The surface this binder covers on glutamyl-tRNA amidotransferase is mostly helical: a nonpolar patch of phenylalanine, methionine and leucine beside a short loop, bordered by charged side chains. The binder is a 93-residue minibinder that meets it with three helices.

Target sequence: MSLTQDIRKNMFEASKVGDTKCADILKMVLADIKNEEIVLGESLTDEQVLKVLRKQKKRVEDSIEGFTKMNREDLISKEKEQLKVLETYLPALMSEEDITKVIKKVIDESGASSMRDMGLVMGKSMKELGDMADGNTVRNIVQGLLS

Starting binder sequence: MREGETLGELLRRLYEEDREGIEEIAATGKGRRIARRALLLAESLDQLAYTLAFMAAFMPEARREYERLARSKSRDEEGSMRELRRILRRLLR

Computed backbone of the complex, before any changes:
Amino acid sequence: MSLTQDIRKNMFEASKVGDTKCADILKMVLADIKNEEIVLGESLTDEQVLKVLRKQKKRVEDSIEGFTKMNREDLISKEKEQLKVLETYLPALMSEEDITKVIKKVIDESGASSMRDMGLVMGKSMKELGDMADGNTVRNIVQGLLS
Amino acid sequence: MREGETLGELLRRLYEEDREGIEEIAATGKGRRIARRALLLAESLDQLAYTLAFMAAFMPEARREYERLARSKSRDEEGSMRELRRILRRLLR
Repeated sequence: MSLTQDIRKNMFEASKVGDTKCADILKMVLADIKNEEIVLGESLTDEQVLKVLRKQKKRVEDSIEGFTKMNREDLISKEKEQLKVLETYLPALMSEEDITKVIKKVIDESGASSMRDMGLVMGKSMKELGDMADGNTVRNIVQGLLS
Repeated sequence: MREGETLGELLRRLYEEDREGIEEIAATGKGRRIARRALLLAESLDQLAYTLAFMAAFMPEARREYERLARSKSRDEEGSMRELRRILRRLLR
């Protein structure tokens, strides 16, 4: 069962039991997936769905920051509940802290020391991290460590 | 909405109470996305009115609607909610 199908199943179950906070955020994720599928002309892979989930998480986090500065605590609690739902799908993605640990290990084991080694470190890091890390995130961390 | 408060009084009060925060967040360039989230989550006249007041800080069309409604003497909470949802959905389309 694909990640899209899991999300759809969980959205219907949340709707069935009246968990509107969960159902609403999952409906938004499914709408974004559908929009991306229309743009691509094909179904999204699980990796692409994880990118949609990360974008939704970032949007929710930005709203929490904004509502906090605007003293709208009444809107923050609802956002926090939706953030928890998104995070249940994202444990398969490593944090930047954990990604950094993997990259440091790769650098250490390969003997990499400079930007000359960028390609080697990127290749080995992406092989080890697979679908658990966004390639741009890995690139930024590798650049920071080898600069 | 407070006892006896008009829609116009509510809008002006909400903006003035949070002016610095509203203007700070409006300057970030993230305002449109934050307003969409606020509209999605809004369940009260207070929350809908706040969303318009916030948008008025970065969107000229929202500013015009805010100024028009800031003169409203309506105390009809349900009617005001329906009007605000229509305005906000149009502006955030």

Every structure and outcome here reflects a computed view of the interface, not a laboratory measurement. Each variant is made from the best design so far and compared with it.

With Phe54Trp, predicted binding to the target drops sharply. Phe54, in the binder's third helix, rests against target Met70, whereas the tryptophan variant cannot be placed on the target with confidence. The larger ring may not fit the space beside the methionine.

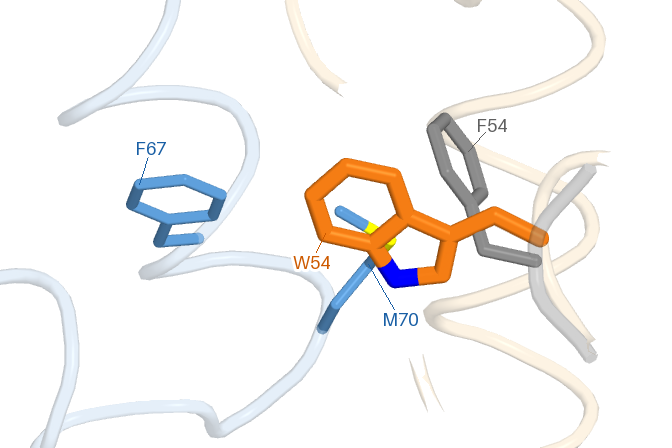
Phe54Trp laid onto the earlier design's pose, with the old side chain in gray, the new one in orange, and target Phe67 and Met70 in blue. These views use one predicted model apiece and draw its polar contacts as dashes; the description keeps to bonds found in a majority of the models.

In the Asp18Val variant, modelled binding is weaker than in the starting design. Asp18, in the first helix, only grazes target Met70, Asn71 and Arg72, yet valine leaves no reliable bound arrangement. A polar side chain may suit the edge of this target loop better than a branched hydrocarbon.

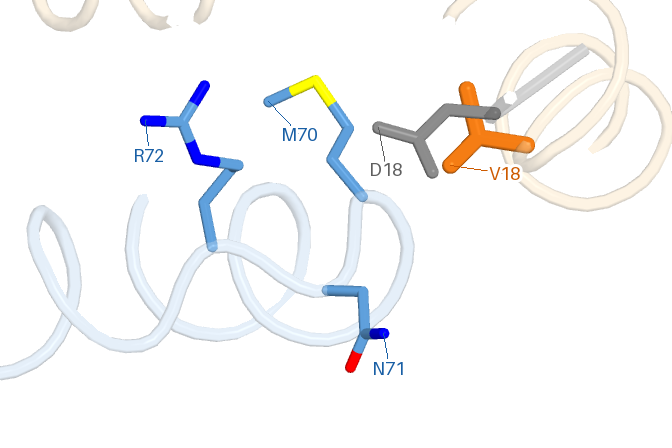
Asp18Val beside target Met70, Asn71 and Arg72.

When you put Ile25Asn into the binder, predicted affinity falls steeply. The isoleucine, in the first helix, lies against target Gly66, Lys69 and Met70, and with asparagine the binder's placement becomes uncertain. Glycine leaves a shallow hollow on a helix, and an amide buried there would probably shed water without finding hydrogen-bond partners.

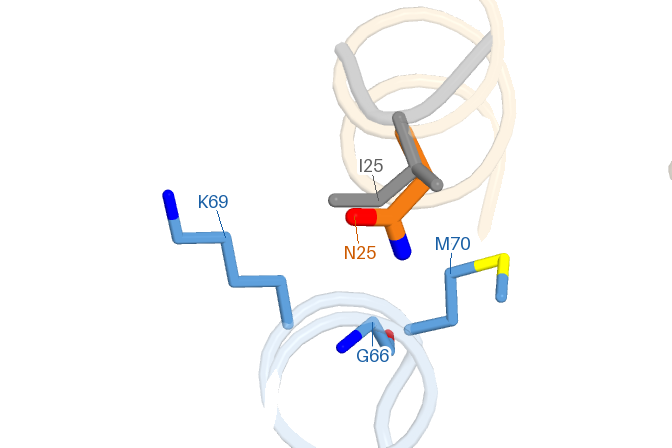
Ile25Asn laid onto the earlier design's pose, with target Gly66, Lys69 and Met70.

When Asp18Phe is applied, binding is expected to weaken. The aspartate's light touch on target Met70, Asn71 and Arg72 again gives way to a poorly defined complex. Valine and phenylalanine differ greatly in shape, so their shared loss of polarity is the simpler explanation.

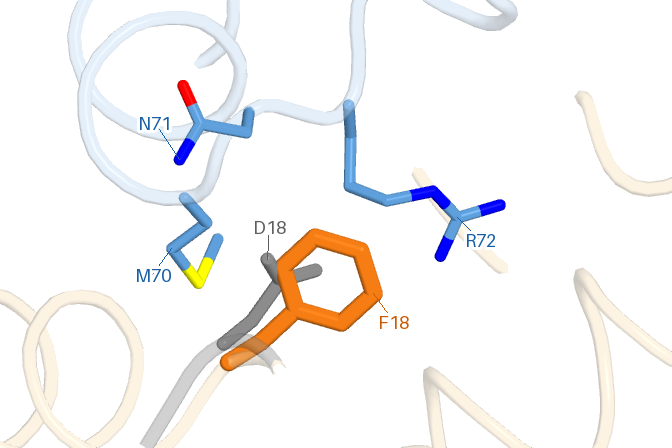
Asp18Phe beside target Met70, Asn71 and Arg72.

The computed affinity with Arg37Phe trails that of the starting design by a wide margin. From the second helix, Arg37 leans on target Ser63, forms a salt bridge with Glu79 and hydrogen-bonds to Gln82. Phenylalanine can make neither polar interaction, which may be why no dependable binding mode emerges.

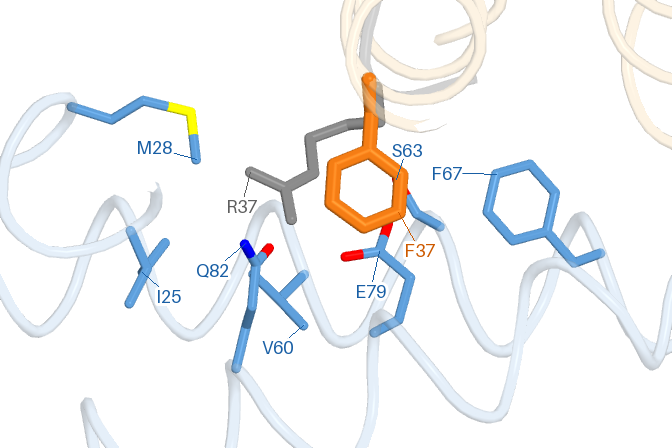
Arg37Phe laid onto the earlier design's pose, among target residues including Ser63, Glu79 and Gln82.

Given Leu41Phe, predicted binding stays about level. Leu41, in the second helix, touches target Lys78 and Glu79 and has a backbone hydrogen bond to Lys78. Phenylalanine keeps these and reaches Gln82, but binder Arg37 loses contact with target Ser63, and binder Arg33 comes near the like-charged target Arg59. Gains and losses may cancel, and leucine stays.

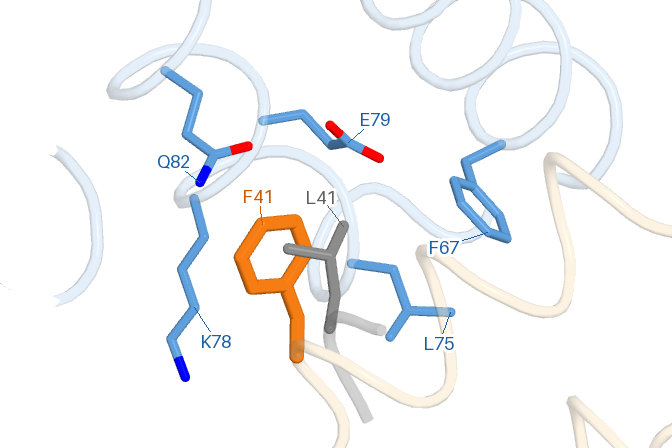
Leu41Phe with target Phe67, Leu75, Lys78, Glu79 and Gln82.

In the Arg37Tyr variant, modelled binding is much weaker than in the starting design. Arginine's contacts with target Ser63, Glu79 and Gln82 are replaced by no clear interface. A hydroxyl adds some polarity to the ring, but apparently cannot stand in for the positive charge.

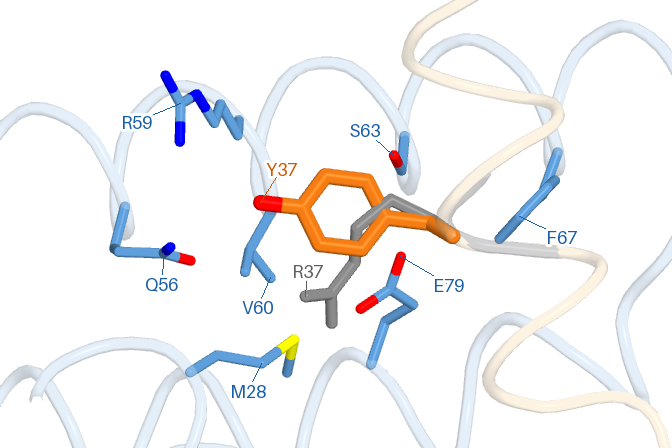
Arg37Tyr laid onto the earlier design's pose, among target residues including Gln56, Ser63 and Glu79.

Putting Ala38Leu into the binder makes predicted affinity fall a long way. Ala38, in the second helix, sits directly against target Phe67, and the leucine variant finds no convincing position. The helices probably approach too closely here for such a long side chain.

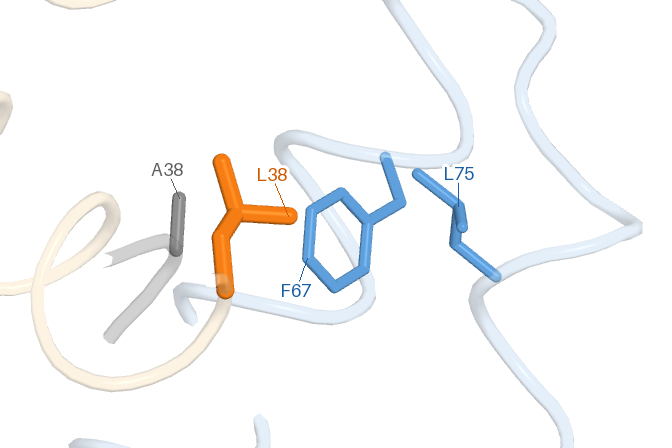
Ala38Leu facing target Phe67 and Leu75.

When Arg33Met is applied, binding is expected to strengthen. Arg33, in the second helix, merely brushes target Asp62, while methionine settles against target Arg59. A neutral, flexible chain can lie along an arginine without the repulsion a second arginine would meet, which plausibly explains the gain. This variant becomes the best design so far.

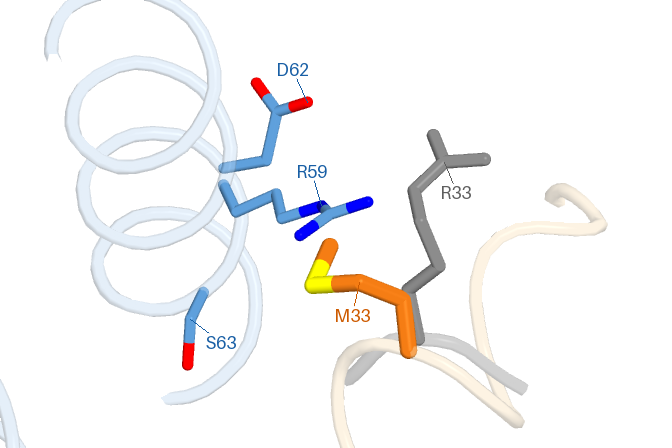
Arg33Met near target Arg59, Asp62 and Ser63.

The predicted affinity with Lys30Asp lags far behind that of the best design so far. Lys30, in the second helix, lies against target Asp62 and forms a salt bridge with it; with aspartate, the docking is unreliable. The mutation would set two negative charges face to face, likely turning attraction into repulsion.

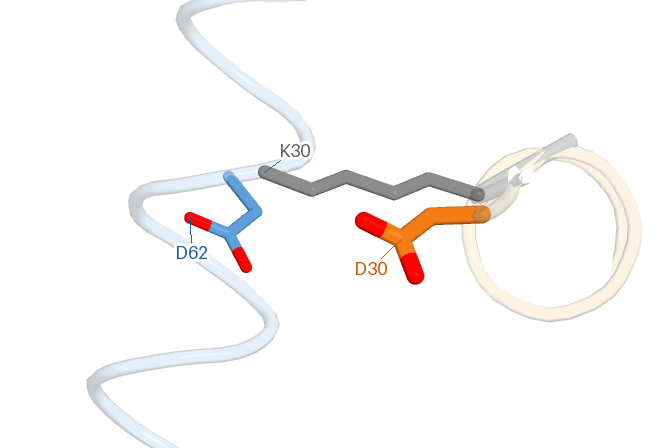
Lys30Asp laid onto the earlier design's pose, opposite target Asp62.

With Glu24Trp, computed binding drops. Glu24, in the first helix, touches target Lys69 and pairs with its charge. Tryptophan covers Lys69 and Glu65 but gives up the salt bridge. Binder Ile25 also loses contact with Lys69, and binder Tyr50 loses its hydrogen bond to the backbone of target Met70. The added surface seems not to repay these losses.

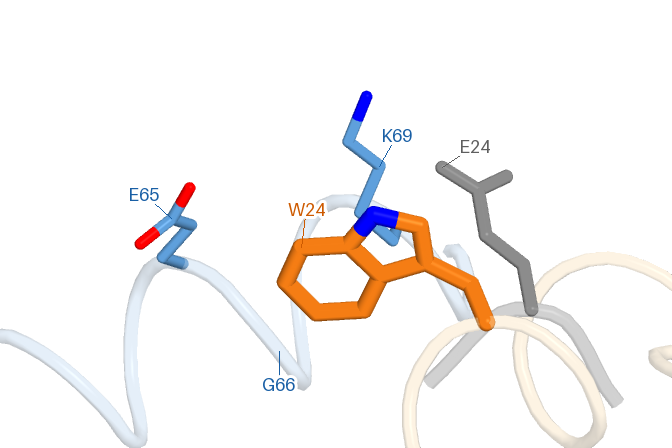
Glu24Trp with target Glu65, Gly66 and Lys69.

In the Ile25Val variant, predicted binding is stronger than in the best design so far. Valine touches the same target residues as isoleucine, Gly66, Lys69 and Met70, while binder Tyr50 loses its hydrogen bond to the Met70 backbone. These contacts do not explain the gain, though the result with asparagine suggests that staying nonpolar matters. Val25 is carried forward with Met33.

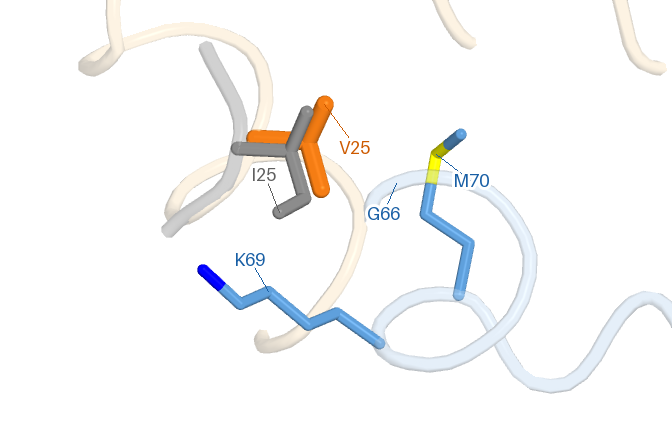
Ile25Val against target Gly66, Lys69 and Met70.

When you put Ile34Leu into the binder, modelled affinity falls sharply. Ile34, in the second helix, contacts target Ser63 and Phe67, and leucine keeps both and adds Gly66. However, binder Glu24 no longer nestles against target Lys69, nor binder Lys30 against target Asp62. Moving the side chain's branch point may shift the binder enough to loosen its neighbours.

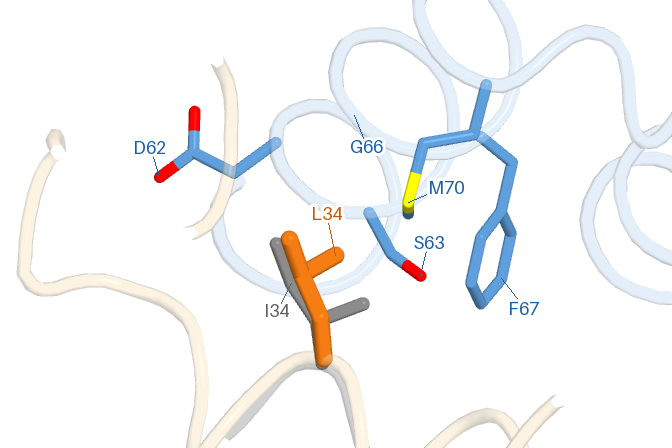
Ile34Leu among target Asp62, Ser63, Gly66, Phe67 and Met70.

With Tyr50Phe applied, the hold on the target is expected to strengthen. Tyr50, in the third helix, lies on target Met70 and Arg72, its hydrogen bond already gone. Phenylalanine keeps those contacts and adds Phe67 and Leu75, while binder Asp18 gains a hydrogen bond to target Asn71. Removing the hydroxyl probably lets the ring sit deeper in the nonpolar patch. Phe50 joins Val25 and Met33.

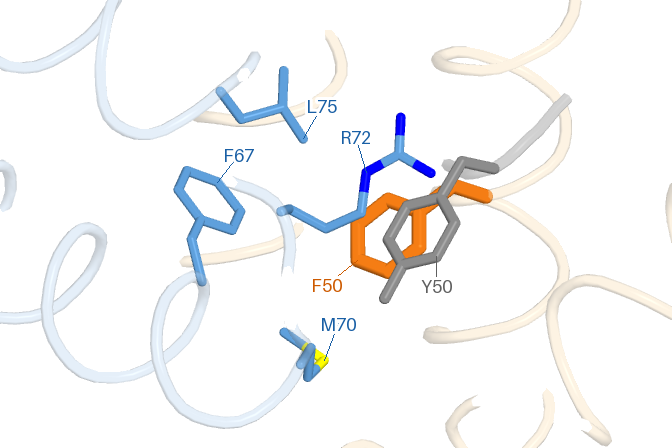
Tyr50Phe with target Phe67, Met70, Arg72 and Leu75.

The predicted affinity conferred by Leu40Arg roughly equals that of the best design so far. At this second-helix position both side chains touch target Met28, and arginine adds a salt bridge to target Asp32. Binder Leu41 gains contact with target Gln82, while binder Arg37 loses target Ser63. A salt bridge at the rim may be worth little in competition with water, and leucine is retained.

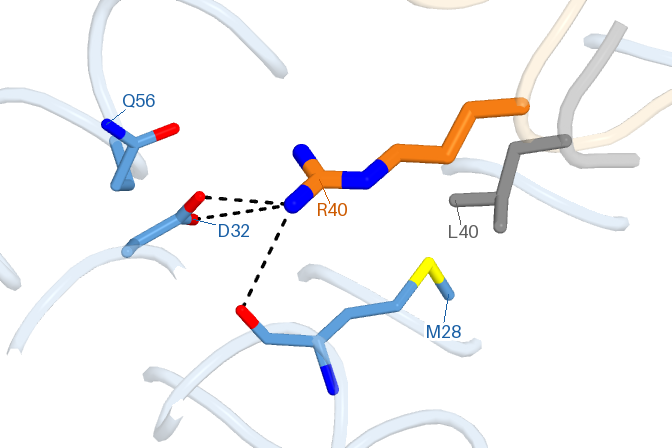
Leu40Arg near target Met28, Asp32 and Gln56.

Given Arg37Tyr, now alongside Val25, Met33 and Phe50, predicted binding drops. Arginine here touches target Ser63 and forms its salt bridge with Glu79. Tyrosine lies against target Met28, Arg59, Val60, Ser63 and Glu79 and hydrogen-bonds to Gln56, but the salt bridge disappears and binder Phe50 parts from target Phe67. As with the earlier rings at this position, bulk seems a poor trade for the charge pair.

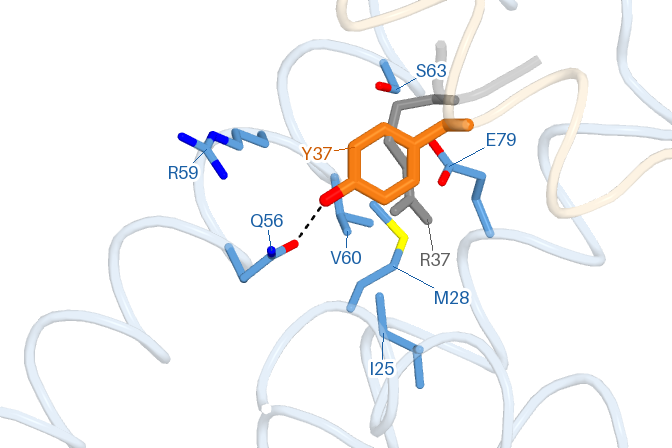
Arg37Tyr among target residues including Met28, Gln56, Arg59, Val60, Ser63 and Glu79.

The best design overall is Ile25Val+Arg33Met+Tyr50Phe, which has a confidently modelled interface and is predicted to bind far better than the start.

Final binder sequence: MREGETLGELLRRLYEEDREGIEEVAATGKGRMIARRALLLAESLDQLAFTLAFMAAFMPEARREYERLARSKSRDEEGSMRELRRILRRLLR

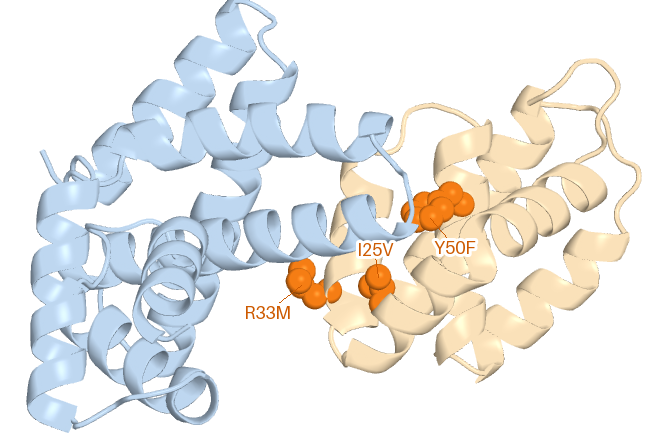
The whole final complex, with the target in pale blue, the binder in pale orange and the side chains that differ from the start as orange spheres.

The predictions favor a closely fitted nonpolar core over target Gly66, Phe67, Met70 and Leu75. On the binder, that means valine at 25, isoleucine at 34, a small alanine at 38, and phenylalanine at 50 and 54. Around this core they favor complementary charges, with binder Glu24, Lys30 and Arg37 facing target Lys69, Asp62 and Glu79 respectively. They also prefer a neutral methionine at 33 beside target Arg59, and a polar aspartate at 18 beside target Asn71. Binder Glu43, Asp46 and Gln47 add polar contacts in the final model, but no variant tests them.

Binder positions 40 and 41 accept arginine and phenylalanine respectively, with no clear predicted benefit. The changes the predictions disfavor are extra bulk at 38 or 54, leucine at 34, a polar amide at 25, nonpolar side chains at 18, a reversed charge at 30, and aromatic rings in place of the salt bridges at 24 and 37.